Designing a minibinder against 4-hydroxy-tetrahydrodipicolinate synthase

The target is 4-hydroxy-tetrahydrodipicolinate synthase from Alphaproteobacteria, possibly a single domain of it.

Target sequence: MARLFELKNIVGVKDATAKLDRVSAQRAAMGPEFIQLSGEDGTALAFMAHGGHGCISVTSNVAPRLCSQFQEACLAGDYAAALAIQDQLFPLHQALFIEPNPQGPKFALSELGKIRNEVRLPLVPVSAPTETTIRAAMVHAGLVN

Starting binder: SSFFMKDDKLYLLSSDGSLSAIVVPKDDRSYVLFLNGEEIELDGNFILVIDSDDKLYILDANGNRIYIS

The two are predicted to dock like this:
């Protein structure tokens, strides 16, 4: 059965500002049914707590199962579980933004054996200090040994 | 950047609080975007995007970005 549209052609917002009070302001301006997606992994827990619906995640390219479990915990209102996963992922959330995307995620995926660590010019692979930081974050998250 | 609905119109404000654009219904599945003295057809679903630099744009059903500010 097809459902009719309520807010017609506007679906929602992707907000990448990490300014968390915007979620409340946008909810007040557009109503609670207006879809709000975070564009910033590091603050996604608080975004969801303000009434956000999800996150368009860079880290989910590297750790999709953990990011899915995080979203499920947030939607269930299980702050203890959500915070535990956020703590597990937080170094990775930070490490993947040390250098421009997609170089960080590509290095992380190459460490998991999923792809080669290659990027197209003018981009270059991440630096050795960045590799060390990403690898440490992946160990912290339990993705590699 | 900010936005709100009033009287079935979507008001889009730039980061300085000035009104940059208005989206107005045209028919059941289309809207008109009034931006910089121009009328741009919006046919189909779209989303609002506020990037990390607080720049507001519309992402239309074809994947085109229409920057408001």
């Amino acid at each position: 059965m097809a459902r009719l549209f309520e807010l017609k052609n506007i679906v929602g917002v992707k907000d990448a500002t990490a300014k968390l009070d915007r979620v409340s302001a946008q909810r007040a301006a557009m109503g609670p049914e207006f879809i709000q997606l975070s564009g910033e992994d590091g603050t996604a827990l608080a975004f969801m707590a303000h009434g956000g619906h999800g996150c368009i995640s860079v880290t989910s390219n590297v750790a999709p199962r953990l990011c899915s479990q995080f979203q499920e915990a947030c939607l269930a209102g299980d702050y203890a579980a959500a915070l535990a996963i956020q703590d597990q992922l937080f170094p990775l959330h930070q490490a993947l933004f040390i250098e421009p995307n997609p170089q960080g995620p590509k290095f992380a995926l190459s460490e998991l054996g999923k792809i080669r660590n290659e990027v197209r010019l003018p981009l270059v692979p991440v630096s050795a200090p960045t590799e060390t930081t990403i690898r440490a974050a992946m160990v912290h998250a339990g993705l590699v040994n | 950047s900010s936005f709100f609905m009033k009287d079935d119109k979507l008001y889009l404000l730039s980061s300085d609080g000035s009104l940059s654009a208005i989206v107005v219904p045209k028919d059941d599945r289309s809207y008109v975007l009034f931006l910089n003295g121009e009328e741009i057809e919006l046919d189909g679903n779209f989303i609002l995007v506020i990037d990390s630099d607080d720049k507001l744009y519309i992402l239309d059903a074809n994947g085109n970005r229409i920057y408001i500010s």

All structures and outcomes here are computed rather than measured, and each change in binding reflects how a structure prediction model scores that variant's interface.

What happens when the binder takes F3L and S30Q? The pair is predicted to be strongly deleterious. In the binder's first strand, F3 lies against target V13, Q26, M30 and F34, while binder S30 only grazes target N9. The variant cannot be placed with confidence. Leucine may fill this largely nonpolar patch less well than a ring, but either mutation could be responsible.

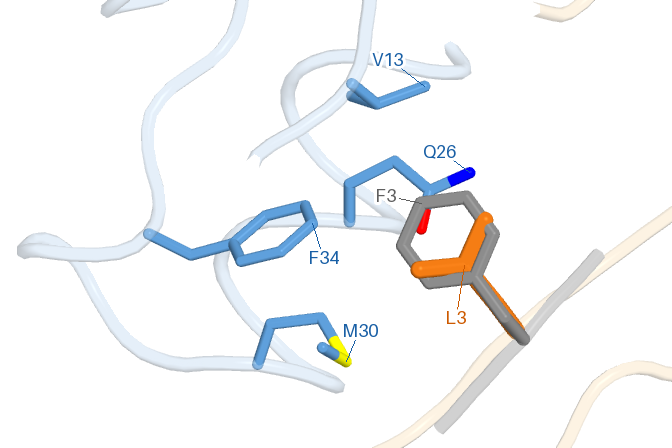
F3L beside target V13, Q26, M30 and F34, with the old side chain gray, the new one orange and target residues blue. Dashes in these pictures mark polar contacts in a single prediction; the description keeps to bonds found in a majority of the models.

How does L48N fare? It is far inferior by the score. L48, in the binder's sixth strand, makes backbone hydrogen bonds with target G12 and K14 and rests its side chain on V13. With asparagine, no reliable binding position emerges. The backbone could still form those bonds, so the likely problem is a polar amide in a greasy site.

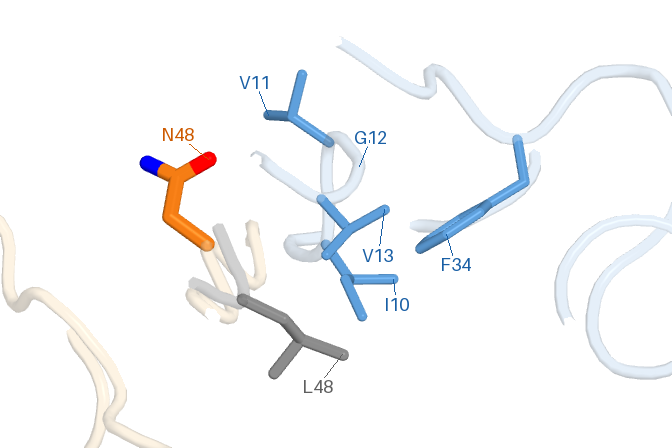
L48N laid onto the earlier pose, with target I10, V11, G12, V13 and F34.

What about F4S, R29K and L48F together? The predicted effect is strongly deleterious. Binder position 4 loses its faint touch on target A29 and M30, while K29 preserves the binder's hydrogen bond to the target's N9 backbone. F48 keeps the strand pairing and adds target I10, but binder S1 and N45 lose contacts with target R22 and V11. The larger ring may shift the fit, though this step cannot separate the causes.

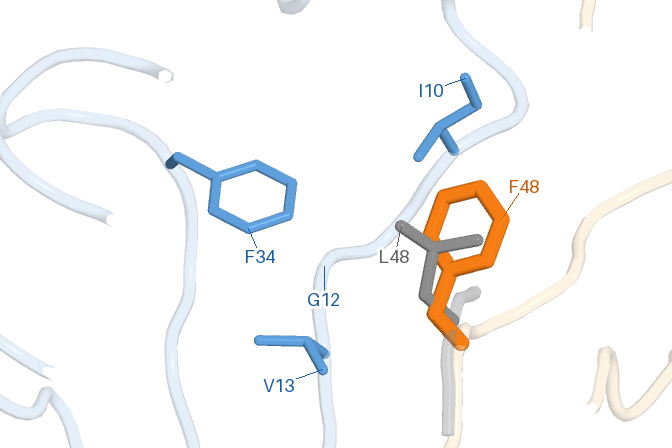
L48F with target I10, G12, V13 and F34.

What do F4Y and D8G do? They are predicted to be beneficial, and the variant becomes the current lead. Y4 brushes target A29 and M30 just as phenylalanine did. In a binder loop, G8 now comes close to target L7, where aspartate had no stable contact. Glycine may let the loop turn more easily, but these faint contacts hardly explain the gain.

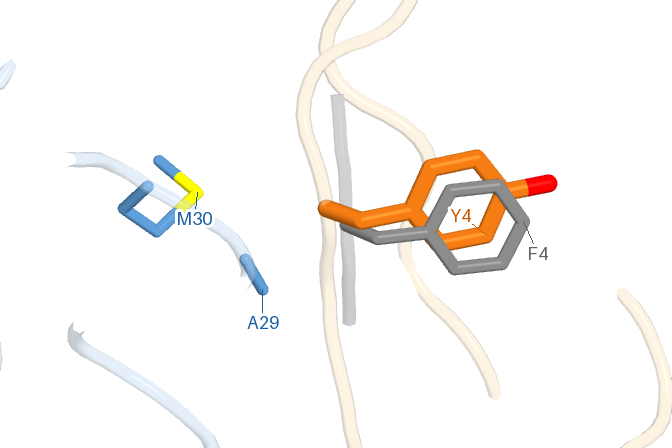
F4Y with target A29 and M30.

How does the current lead respond to I50P? It becomes far inferior by the score, with no dependable placement on the target. Binder I50 leans on target V13 and T17 and shares backbone hydrogen bonds with K14 and A16. Proline lacks an amide hydrogen and constrains the backbone, so it probably disrupts the strand pairing as well as the packing.

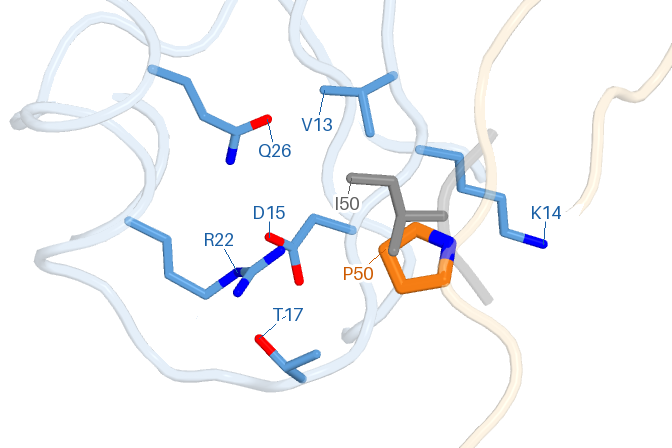
I50P with target V13, K14, D15, T17, R22 and Q26.

What follows from M5I, R29K and S52D? A strongly deleterious effect is predicted. Binder I5 touches target L7 and M30 as methionine did, K29 bonds to the backbone of target N9, and D52 stays at the fringe of target A16 and T17. The contacts do not account for the decline.

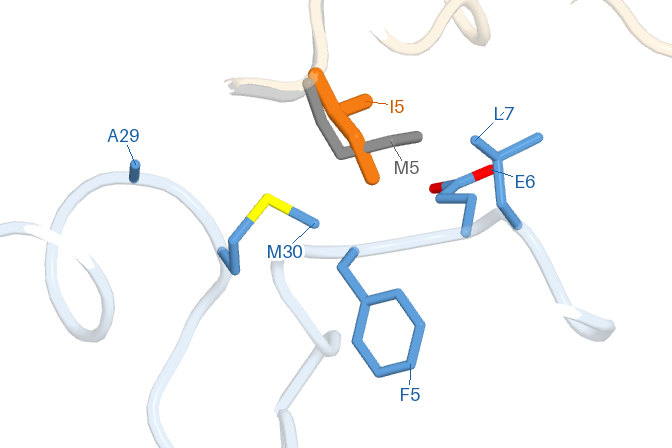
M5I with target F5, E6, L7, A29 and M30.

Where do R29V, I50R and D51P take the design? The result is far inferior by the score, and the binder sits differently. Its position 50 leaves target V13, K14, A16 and T17, with arginine instead bonding through its backbone to N9 and lying against V11. Binder P51 also moves toward target N9, and V29 has no lasting contact. A charge at a nonpolar position, with proline next door, plausibly upsets the original strand alignment.

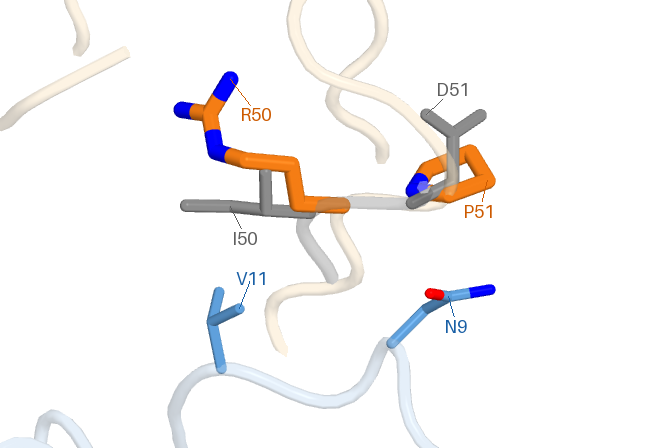
I50R and D51P with target N9 and V11, the old binder laid onto the new pose.

What is the effect of S30D with N45L? It is predicted to be strongly deleterious, leaving the binder's position uncertain. N45 sits in a binder loop against target V11, whereas binder S30 has no steady partner on the target. Leucine might seem a good match for valine, but asparagine often supports loop shapes that leucine disfavors. Neither mutation is isolated here.

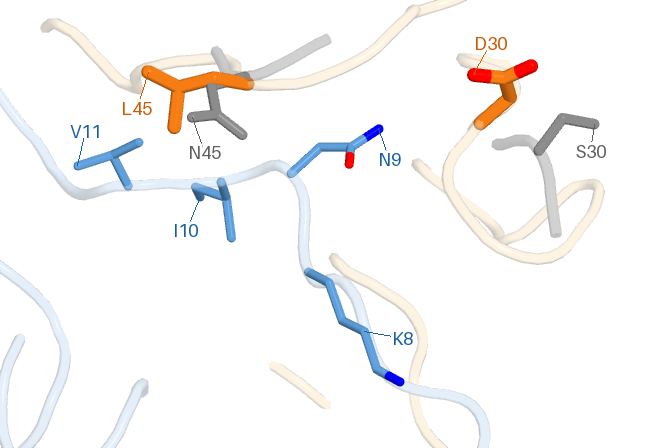
N45L and S30D laid onto the earlier pose, with target K8, N9, I10 and V11.

How do V49D, S52A and Y67H compare with the current lead? The combination is superior by the score, and all three mutations carry forward. Binder V49 simply lay against target K14, and aspartate adds a salt bridge to that lysine. Binder A52 remains marginal near target A16 and T17, and H67 makes no steady target contact. The charge pair is the most plausible source of the gain, though it is not tested alone.

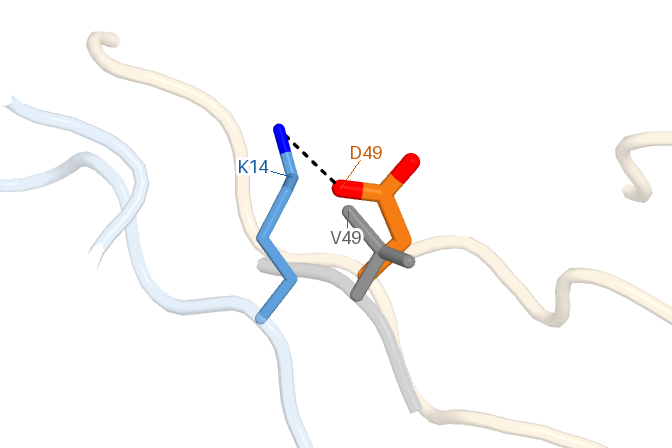
V49D with target K14.

What comes of S1F, L48M and A52V? They are predicted to be deleterious. Binder F1 packs against target R22 in place of a hydrogen bond to it. M48 retains the strand pairing and extends to target F34, while binder V52 just skims target A16. The lost bond or methionine's flexibility may outweigh the added packing.

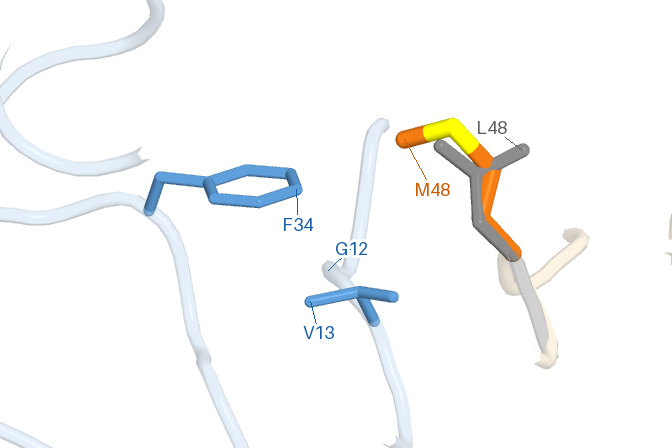
L48M with target G12, V13 and F34.

What does S30D do by itself? It is far inferior by the score, and no trustworthy complex is modelled. Since S30, in the binder's fourth strand, has no stable target contact, the effect is probably indirect, perhaps on the binder's own fold. Both glutamine and aspartate may fit poorly where the small serine sits. This mutation could also be enough to explain the earlier result with N45L.

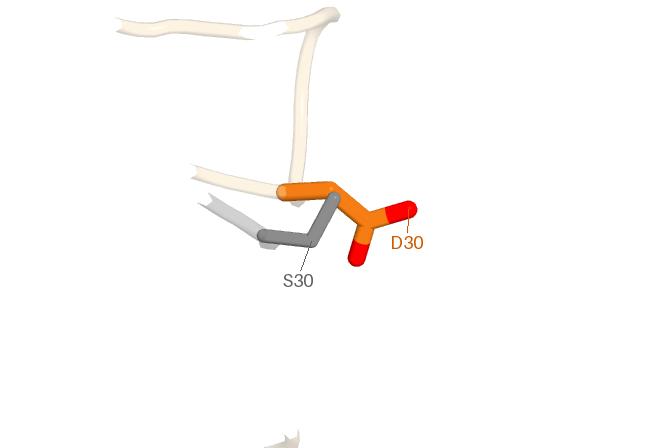
S30D laid onto the earlier pose, with no target residue close enough to draw.

And D43E alone? It is predicted to be beneficial and joins the current lead. Neither acid, in the binder's fifth strand, makes steady contact with the target. Elsewhere, however, binder G8 gains a backbone hydrogen bond with target L7, and binder V23 and L10 settle against target L7 and I10, respectively, while binder I50 loses touch with target D15. Glutamate suits strands better than aspartate and may help seat the binder against this target loop.

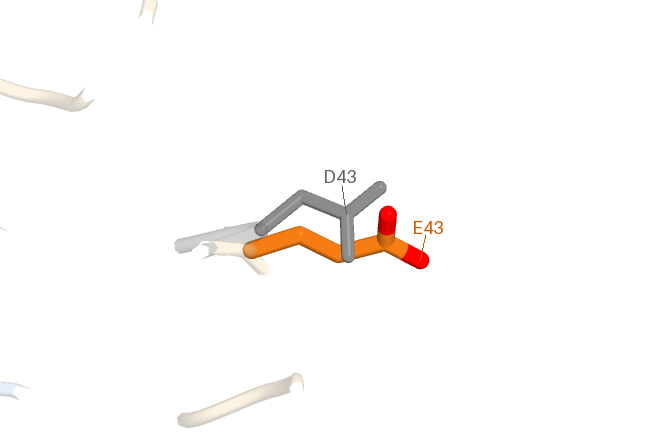
D43E with the old binder laid onto the new pose and no target residue close enough to draw.

What changes with I47M and D49E? The pair is predicted to be about neutral, so the current lead stays. Binder I47 touches target G12, and methionine spreads further to V11, V13 and L37. Binder E49 preserves the salt bridge to target K14. Either acid appears able to serve, and the broader contact brings no evident net gain.

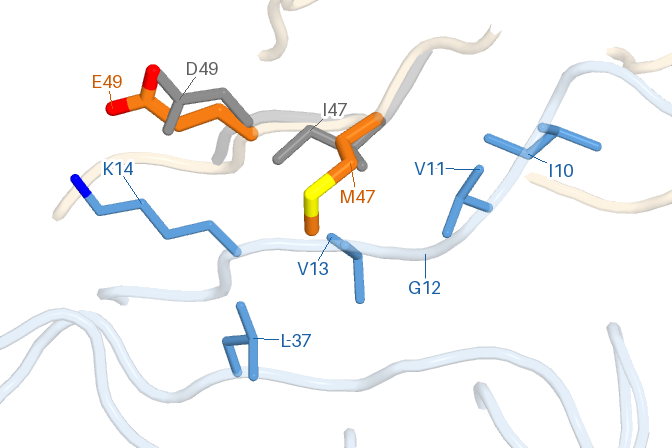
I47M and D49E with target I10, V11, G12, V13, K14 and L37.

How do Y4R, F46L and L48Y turn out? Together they are far inferior by the score. Binder F46 covers target L7, N9 and I10 and makes backbone bonds to N9 and V11, all of which leucine trades for a backbone bond to G12. Binder Y48 keeps its strand pairing but exchanges target I10 for V11, and R4 has no steady contact. Binder G8 and L10 also let go of target L7, suggesting that the fit around this loop has come apart.

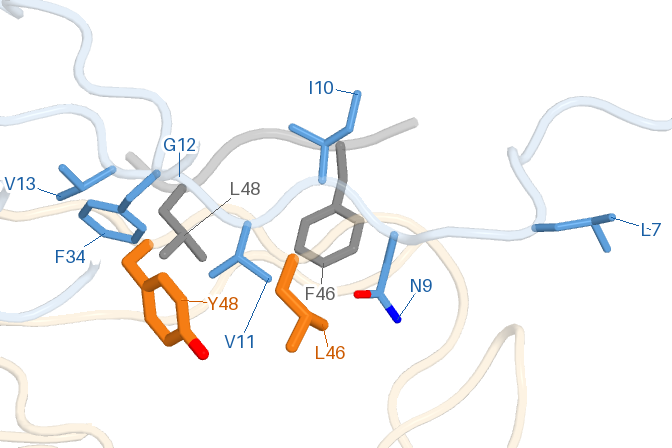
L48Y and F46L with target L7, N9, I10, V11, G12, V13 and F34.

What results from D28I, G44S and F46H? The prediction is strongly deleterious, with no convincing bound arrangement. In the current lead, binder D28 has no steady target contact and G44 hydrogen-bonds to the backbone of target N9. Serine may restrict that turn, and histidine, like leucine, offers less nonpolar surface than F46. Their separate effects remain unknown.

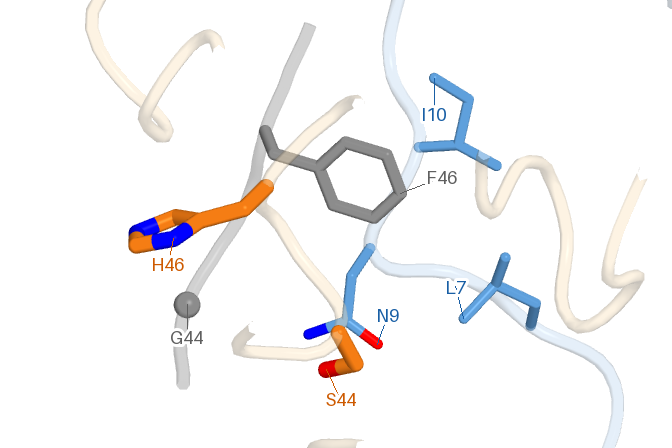
F46H and G44S laid onto the earlier pose, with target L7, N9 and I10.

What happens with Y4K, V23S and I50L? The variant is far inferior by the score and cannot be positioned reliably. Binder Y4 is peripheral, but V23 rests on target L7 and I50 on target V13. Serine removes a nonpolar surface, and leucine lacks the branching near the backbone that suits isoleucine to strands. Any of the three mutations could contribute.

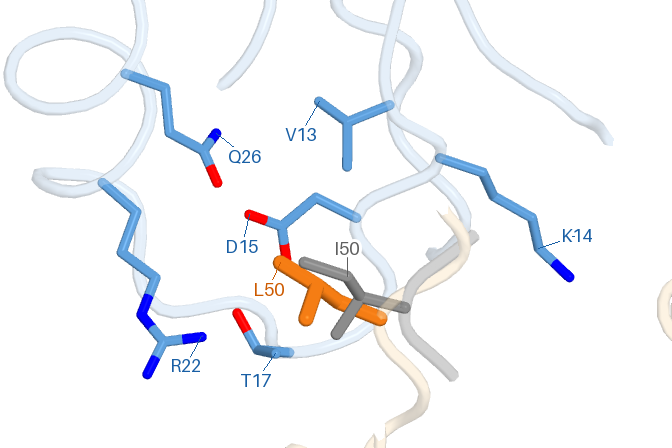
I50L with target V13, K14, D15, T17, R22 and Q26.

The best design overall carries F4Y, D8G, D43E, V49D, S52A and Y67H. It is far superior to the start by the score, and its modelled interface is confident.

Final binder: SSFYMKDGKLYLLSSDGSLSAIVVPKDDRSYVLFLNGEEIELEGNFILDIDADDKLYILDANGNRIHIS

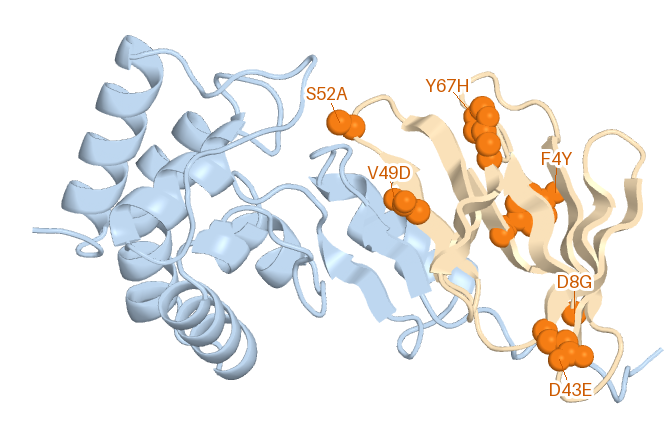
The final complex, with the target pale blue, the binder pale orange and side chains that differ from the start as orange spheres.

The predictions favor a binder whose positions 46, 48 and 50 pair backbone to backbone with target N9 through A16. They favor phenylalanine at 46, leucine at 48 and isoleucine at 50, with an acid at 49 facing target K14. Around this strand, the favored design keeps binder F3, M5 and L10 against target M30 and nearby residues, and binder G8, V23 and P25 at target L7. It also keeps a small serine at binder position 30 and glutamate at 43, both away from direct contact.

The predictions argue against proline in the pairing strand, polar or bulkier residues at 48, and aspartate at 30. Many of these preferences rest on combined mutations, so they are firmest for I50P, L48N, S30D and D43E, each of which is tested alone.